Side-chain replacements in a minibinder against a phage protein

The site on this phage protein poses a problem of mixed chemistry. Nonpolar side chains, which favor burial, lie among lysines and arginines, which favor water or an opposite charge. A binder has to cover the first kind while accommodating the second. All structures and binding effects described here were predicted, and none were measured.

Target sequence: MAIYKDVMGTLVRVLAADNIDNSTKQSWQKLIDADLRQGGTGSTISVRDKFDYDCCLYALLHRELASAHWDVLVAKYSTHKANKVAAIGRLVSRMTSPAPQLFVFKALTAWAIPKLKGEQSGKRSTDMIVLPVEFYDMNTWDPDASPERTRRNWRAGIHKRLEQLEEAAVIHATEIFDAEQIFLDAA

Starting binder, 65 residues: MDEFLRRFAAIFKEFAEHPEKFSASDIEVFLLFLELLMPDATDEEDREILEKMYRRLEKELERRQ

Predicted starting complex, target first:
């Protein structure tokens, strides 16, 4: 049985597995079938068993985390495009900020989907959402052209709230994992 | 999901009503988000709202070309 070692590694792995496409599932099925033909009697955990544990842990987190904590983790770490976008939208609705809603939306989206190299090459064929480079220019986030110092303060406040929420979510996830005894030899 | 779609529309009311006010890159991101969310819309009325928003944004990009 695969043993999870730490909270952040587990969260990233579990949420990165959120979007498994058909070709990935077919590859996992082929590995499982090959293992069965060879007798499957090793001491190592099979690919299917690791996937099943990650799916169970995903469901546990979704069930037990507060909705805001779940949303911030999905927005930042999920590879499932629709789930990620939906989580971003729910977070924008909950954000307390003096900034206009468009600014909040774009600041939060840019935080959750950081600028990446090669974004043009992978937009339609990758597991990741790729945004136009211009989206990351804060000067384009406020059509009312508020002073730059004001915009910087708005972005900093939004980022701070998101970082605090993520930290709280990780603490809560740690408590859930400890209660379920997910980690071997964690002490 | 239906509550999320209503909140999404409320957040981006200005996008939905006045797409001409926004950059091409903003409109492209909005179209991407709509494409990702439309398959999960189960209510026919909600789907029609998202489709109308999508077509409005598409027409604005075409107009700029």
């Amino acid at each position: 049985m695969a043993i999870y070692k730490d909270v952040m590694g587990t969260l990233v792995r579990v949420l990165a597995a959120d979007n498994i496409d058909n070709s990935t599932k077919q590859s996992w099925q082929k590995l499982i079938d090959a293992d069965l033909r060879q007798g499957g009697t090793g001491s190592t955990i099979s690919v299917r068993d690791k996937f099943d544990y990650d799916c169970c842990l995903y469901a546990l987190l979704h069930r037990e985390l507060a909705s805001a904590h779940w949303d911030v983790l999905v927005a930042k770490y999920s590879t499932h495009k629709a789930n990620k976008v939906a989580a971003i939208g729910r977070l924008v609705s909950r954000m307390t900020s003096p900034a206009p809603q468009l600014f909040v939306f774009k600041a939060l989206t840019a935080w959750a989907i950081p600028k990446l190299k090669g974004e043009q090459s992978g937009k339609r064929s990758t597991d990741m959402i790729v945004l136009p480079v211009e989206f990351y220019d804060m000067n384009t986030w406020d059509p009312d052209a508020s002073p730059e110092r004001t915009r910087r303060n708005w972005r900093a406040g939004i980022h701070k709230r998101l970082e605090q929420l993520e930290e709280a979510a990780v603490i809560h996830a740690t408590e859930i994992f400890d209660a379920e005894q997910i980690f071997l030899d964690a002490a | 999901m239906d509550e999320f779609l209503r909140r999404f529309a409320a957040i981006f009311k200005e996008f939905a009503e006045h797409p001409e006010k926004f950059s091409a890159s903003d409109i492209e991101v909005f179209l991407l988000f709509l494409e990702l969310l439309m398959p999960d819309a189960t209510d026919e009325e909600d789907r029609e709202i998202l489709e109308k928003m999508y077509r409005r944004l598409e027409k604005e990009l075409e107009r700029r070309q």

In the starting model, the binder's first helix lay along target Ala86, Gly89, Val92 and Ser93 and reached Leu102 and Phe105. Its second helix ran from target Pro132 and Lys106 across Phe105 and Val85 to Lys81. Each trial made one replacement in the template, meaning the best design up to that point.

Trial 1. With F33L, the design was expected to be a weaker binder than the template. Binder Phe33, in the second helix, had rested against target Val85, Phe105 and Thr109. Leucine kept Val85 and Phe105 but lost Thr109. Elsewhere, binder Ser25 left target Pro132, and binder Asp40 met target Ala82. Leucine is also nonpolar, so the cost may have come from a poorer match of shape.

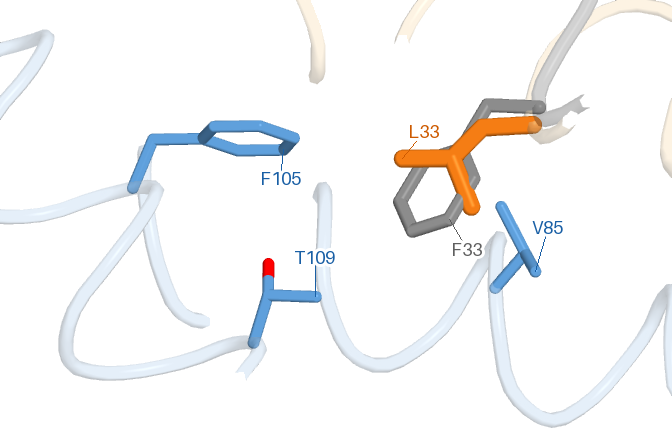
F33L beside target Val85, Phe105 and Thr109, with the old side chain in gray, the new one in orange and target residues in blue. These views use one predicted model apiece and draw its polar contacts as dashes; the discussion ignores those that don't recur across predictions.

Trial 2. L37T left the expected binding about the same. One turn further along the helix, binder Leu37 had covered target Val85 and Ala86, whereas the shorter, more polar threonine reached only Val85. Its methyl group may have preserved enough nonpolar contact. The template kept leucine.

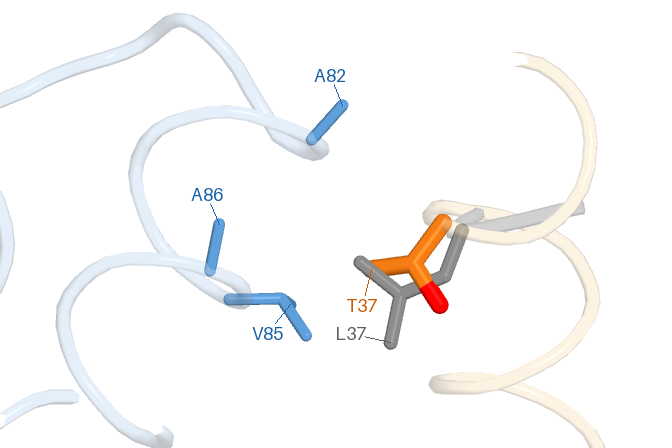
L37T with target Ala82, Val85 and Ala86.

Trial 3. The F12L design was expected to bind about as well as the template. Binder Phe12, in the first helix, had touched target Phe105, while leucine made no lasting contact with the target. Binder Phe4 also lost target Ala86, and binder Glu28 settled against target Pro132. The meeting of the aromatic rings appeared dispensable, but removing it offered no gain, and Phe12 stayed.

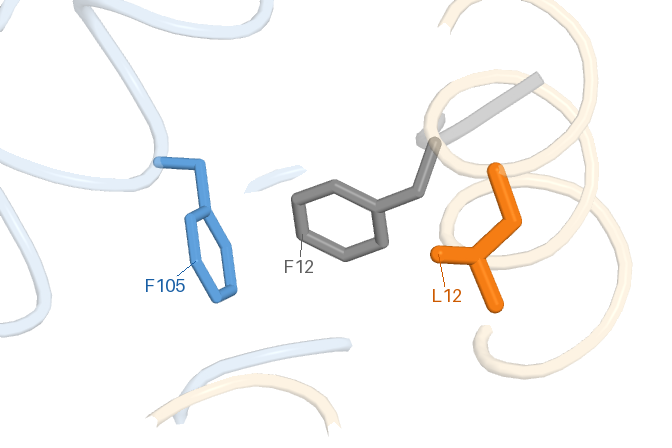
F12L with target Phe105.

Trial 4. E28R made no appreciable difference to predicted binding. Binder Glu28, in the second helix, had only grazed target Pro132, and arginine found no steady partner. Reversing a charge can matter greatly within an interface, so this indifference suggested a position facing mostly water. The replacement was not kept.

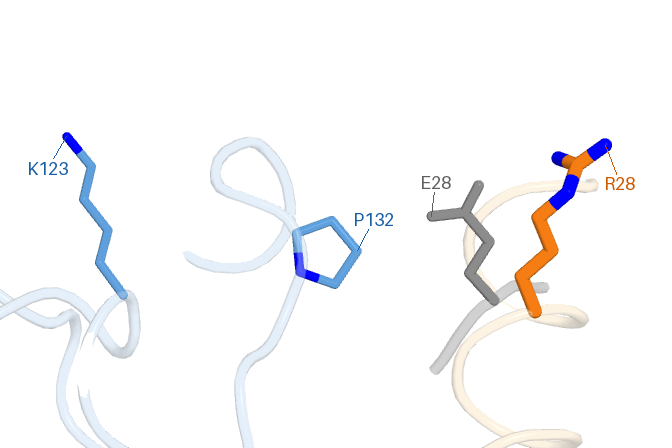
E28R with target Lys123 and Pro132.

Trial 5. E28K was expected to give neither a stronger nor a weaker binder. Like arginine, lysine gave up the glutamate's faint contact with target Pro132 and formed nothing lasting in its place. The agreement between the two basic residues suggested that the target was insensitive to charge here. Glu28 remained.

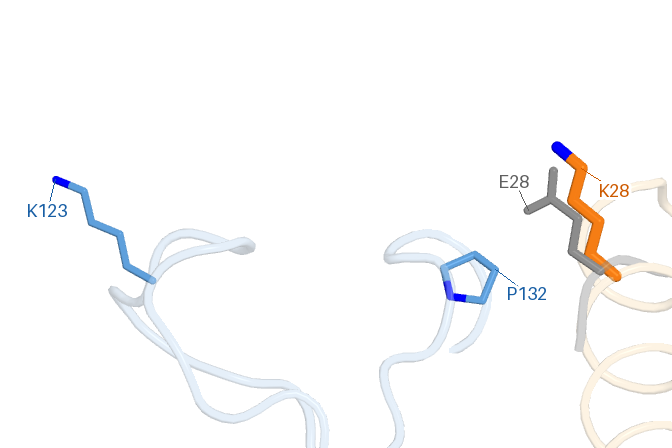
E28K with target Lys123 and Pro132.

Trial 6. D26Q produced a design expected to be a much weaker binder. Binder Asp26, early in the second helix, had lain against target Lys106 and formed a salt bridge with it, a close pairing of opposite charges. With glutamine, the binder could not be placed reliably on the target, so there were no new contacts to interpret. Losing the charge was a likely cause, although glutamine is also longer and this trial did not separate the two effects. The template kept aspartate.

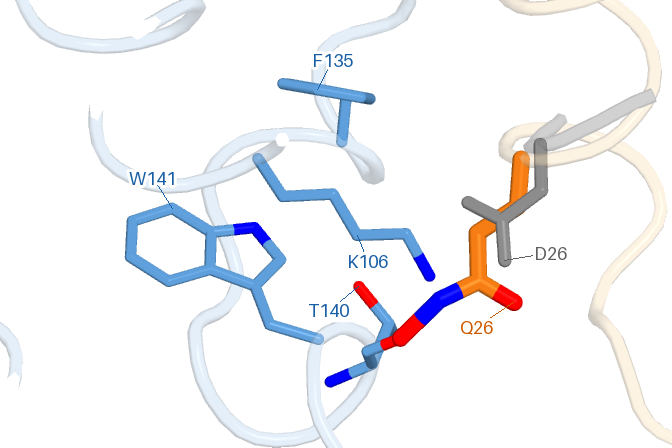
D26Q with target Lys106, Phe135, Thr140 and Trp141.

Trial 7. R7G produced a design expected to be a much stronger binder. Binder Arg7, in the first helix, had leaned on target Ser93, whereas glycine only brushed Gly89, Val92 and Ser93. Such light contacts could hardly explain the gain themselves. Removing a long side chain may have let the helices fit together better, or removing its positive charge may have eased repulsion from target Arg90 and Arg94. Either benefit would have had to outweigh glycine's usual cost to helix stability. This design became the template.

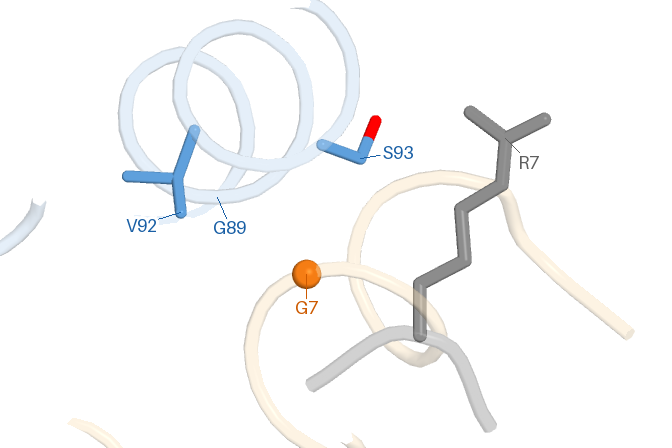
R7G with target Gly89, Val92 and Ser93.

Trial 8. Adding D40E gave what was expected to be a stronger binder. Binder Asp40, at the far end of the second helix, had just skimmed target His80 and Ala82. Glutamate made a definite contact with Ala82, and binder Leu36 came to touch that alanine too. No new salt bridge appeared and the charge was unchanged, so the benefit plausibly came from the reach of the extra methylene group, or from glutamate's better fit in a helix. The template now carried R7G/D40E.

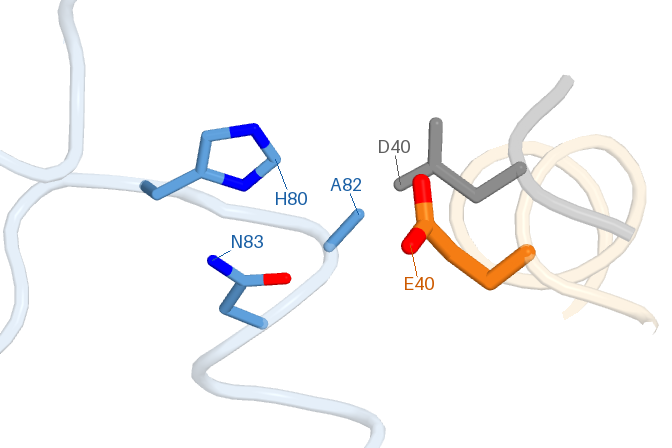
D40E with target His80, Ala82 and Asn83.

Trial 9. Expected binding held steady with M53V. Position 53 lay in the binder's third helix, where neither methionine nor valine had a persistent contact with the target. A smaller, branched side chain there would presumably act through the binder's own fold, and no effect on the complex was evident. Met53 was retained.

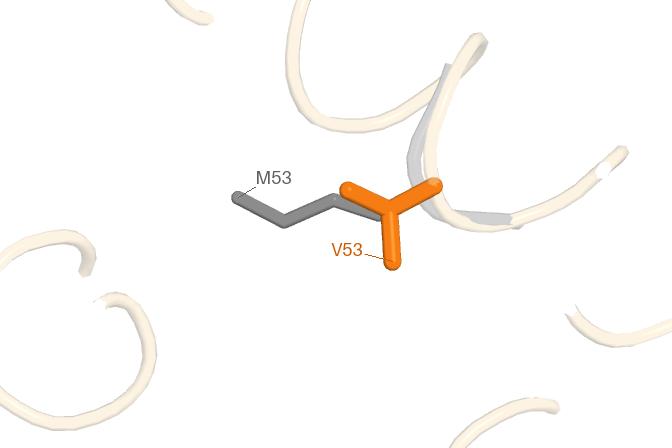
M53V, with no target residue close enough to be drawn.

Trial 10. The R55E design was expected to be a binder of similar strength to the template. This position was also in the third helix, and neither arginine nor glutamate engaged the target. Although the site carried several basic residues, making a distant part of the binder more negative brought no evident benefit. The template kept Arg55.

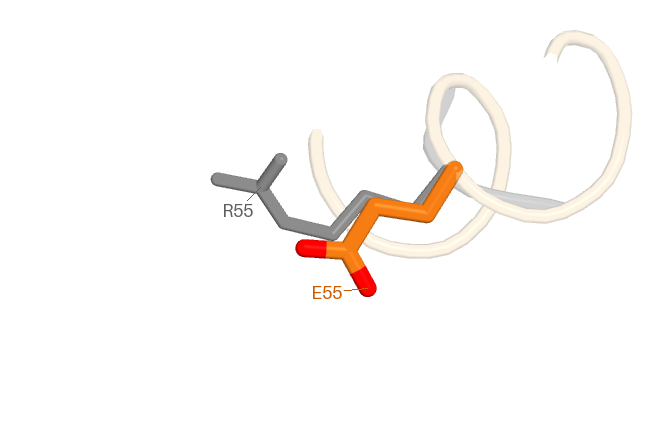
R55E, with no target residue close enough to be drawn.

Trial 11. After F4A, predicted binding was essentially unchanged. Binder Phe4, near the start of the first helix, had touched target Ala86, and alanine still did so, which suggested that the ring added little. Binder Leu36 lost its contact with target Ala82 at no apparent cost, so that contact alone probably did not explain the outcome of D40E. The replacement was not carried forward.

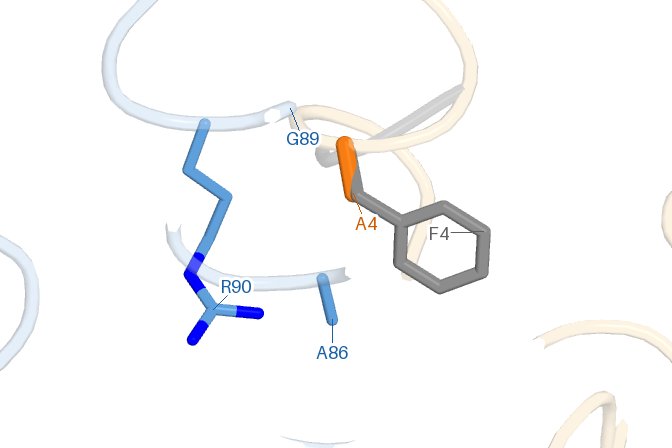
F4A with target Ala86, Gly89 and Arg90.

Trial 12. A weaker binder was expected from F33H. In this template, binder Phe33 touched target Leu131 as well as Val85, Phe105 and Thr109. Histidine held only Val85 and Phe105, and binder Ser25 slipped away from target Pro132. Histidine offers a flat ring, but a smaller one whose nitrogens need hydrogen-bond partners, which this largely nonpolar patch probably supplied poorly. Phe33 stayed.

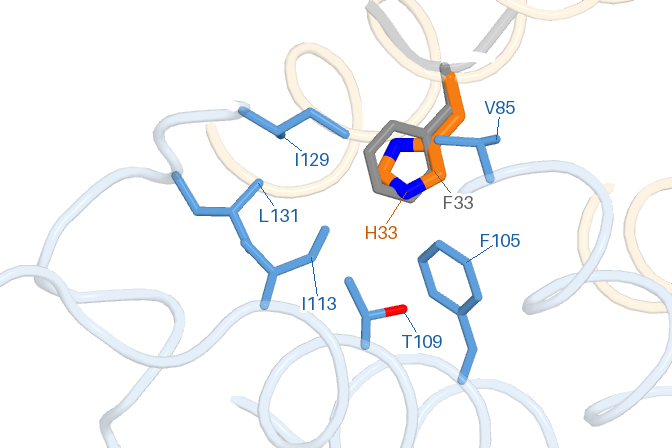
F33H with target Val85, Phe105, Thr109, Ile113, Ile129 and Leu131.

Trial 13. F33V left the design roughly level with the template in expected binding. Valine kept only target Val85, giving up Phe105, Thr109 and Leu131, but binder Ile11 and Phe30 both gained contact with target Leu102. That nonpolar contact may have compensated, and none like it had appeared with leucine or histidine. A ring was therefore not strictly required, and size alone could not explain the results at this position. The template kept phenylalanine.

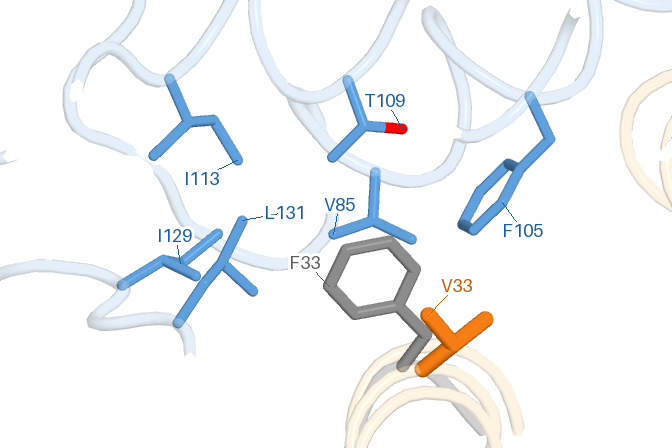
F33V with target Val85, Phe105, Thr109, Ile113, Ile129 and Leu131.

Trial 14. V29A was not expected to change binding appreciably. Binder Val29, in the second helix, had nestled among target Leu131, Pro132 and Phe135. Alanine retained only Phe135, while binder Phe33 picked up target Ile113. As in the previous trial, a nonpolar contact gained nearby may have offset those lost. Val29 was kept.

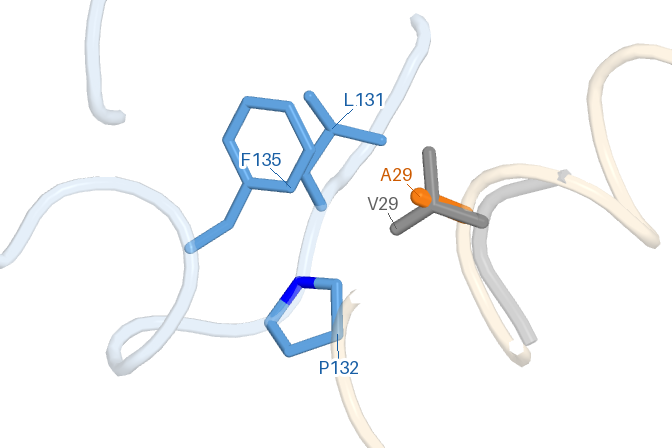
V29A with target Leu131, Pro132 and Phe135.

Trial 15. With F8W, the design was expected to be a weaker binder. Binder Phe8, in the first helix, had sat against target Val85, Gly89 and Phe105, and tryptophan touched the same residues. The differences lay elsewhere. Salt bridges from binder Glu3 to target Arg94 and from binder Lys21 to target Asp144 disappeared, as did the contact of binder Leu36 with target Ala82. Binder Arg6, Phe33 and Leu36 newly met target Ser93, Ile113 and Ile129, respectively. The larger ring seemed to have shifted the binder into a less favorable fit, and Phe8 remained.

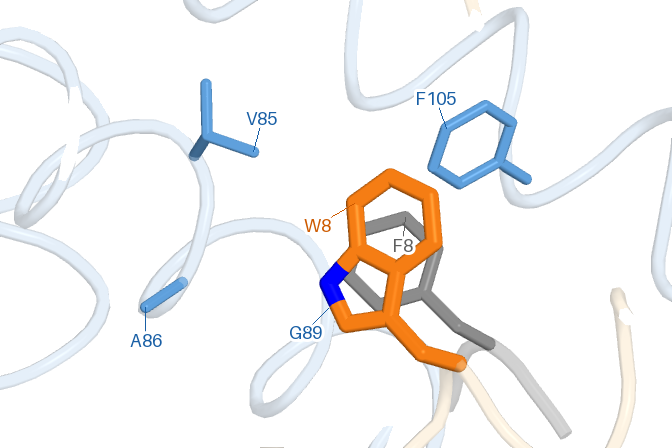
F8W with target Val85, Ala86, Gly89 and Phe105.

Trial 16. S25R yielded a design expected to bind much like the template. Binder Ser25, at the start of the second helix, had touched target Pro132 and Glu134. Arginine kept Pro132 but lost Glu134, forming no salt bridge despite the opposite charges. A long, flexible side chain at an exposed edge may be just as well satisfied by water. Serine was retained.

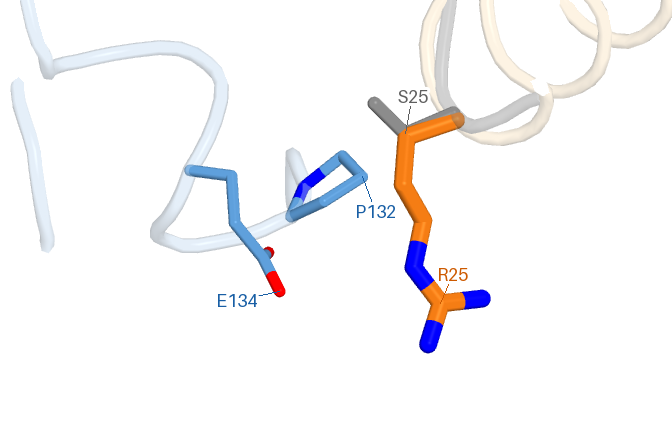
S25R with target Pro132 and Glu134.

Trial 17. Predicted binding hardly moved with E3D. Binder Glu3, at the start of the first helix, had lain against target Arg90 and formed a salt bridge with Arg94. The shorter aspartate stayed against Arg90 but lost the bridge. This pairing thus seemed to contribute little as long as an acid remained nearby, and its loss alone was unlikely to explain the result of F8W. The template kept Glu3.

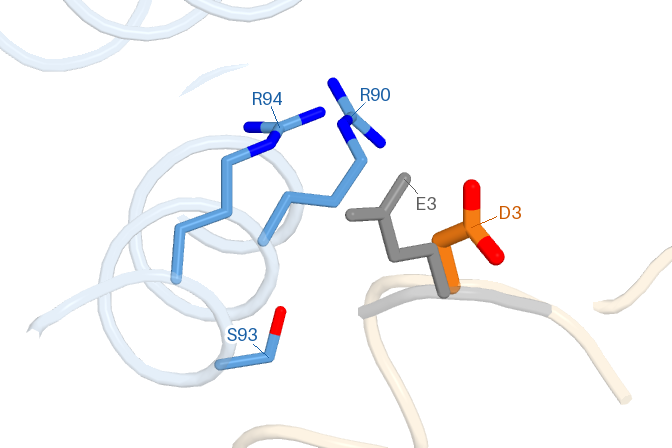
E3D with target Arg90, Ser93 and Arg94.

Trial 18. The F33Q design was expected to be a weaker binder than the template. Glutamine touched only target Val85, losing the contacts of binder Phe33 with Phe105, Thr109 and Leu131. Valine had lost the same partners without penalty, but glutamine brought no new contacts elsewhere and put a polar amide next to nonpolar surface. Those differences probably accounted for the decline, and Phe33 stayed.

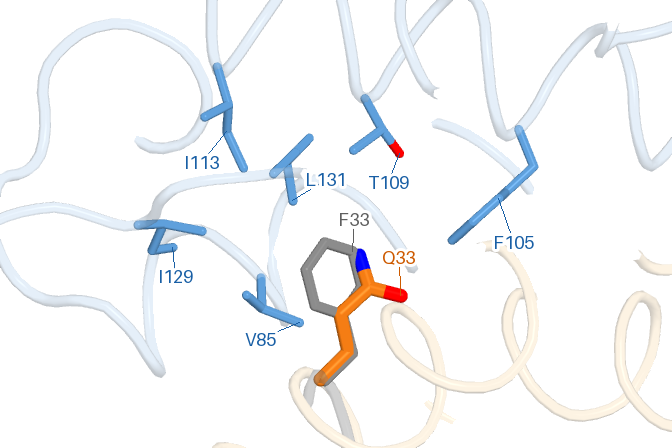
F33Q with target Val85, Phe105, Thr109, Ile113, Ile129 and Leu131.

The best design overall carried R7G/D40E. It was expected to be a much stronger binder than the starting design, and its interface was modelled with confidence.

Final binder sequence: MDEFLRGFAAIFKEFAEHPEKFSASDIEVFLLFLELLMPEATDEEDREILEKMYRRLEKELERRQ

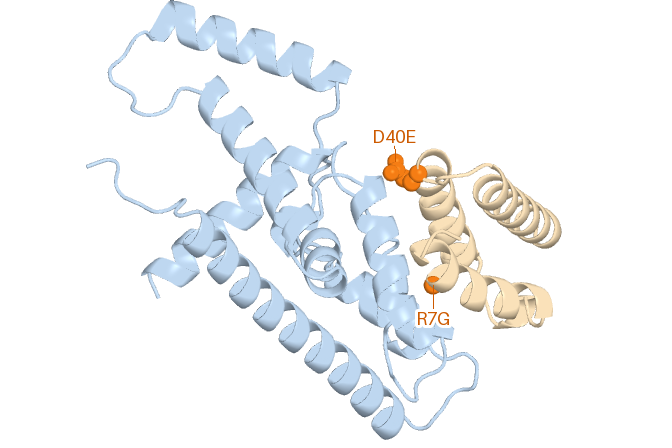
The whole final complex, with the target in pale blue, the binder in pale orange and the side chains that differ from the start as orange spheres.

For this target, the predictions favor a well-fitted nonpolar center over target Val85 and Phe105, supplied by binder Phe8 and Phe33. At position 8, they favor phenylalanine over the bulkier tryptophan. At position 33, they favor phenylalanine, with valine tolerated, and argue against leucine and the polar histidine and glutamine. Binder Val29 and Leu37 extend the nonpolar surface toward target Phe135 and Ala86, though each could be made smaller with little predicted cost.

Around that center, the predictions favor aspartate at binder position 26 to pair with target Lys106, and replacing it with glutamine was the most damaging change modelled. They strongly favor glycine over arginine at position 7, facing target Gly89, Val92 and Ser93, although other small residues went untested. They also favor glutamate over aspartate at position 40, where it can reach target Ala82. Binder positions 3, 4, 12, 25, 28, 53 and 55 accepted the replacements tried, and introducing a new charge without a close partner brought no predicted gain.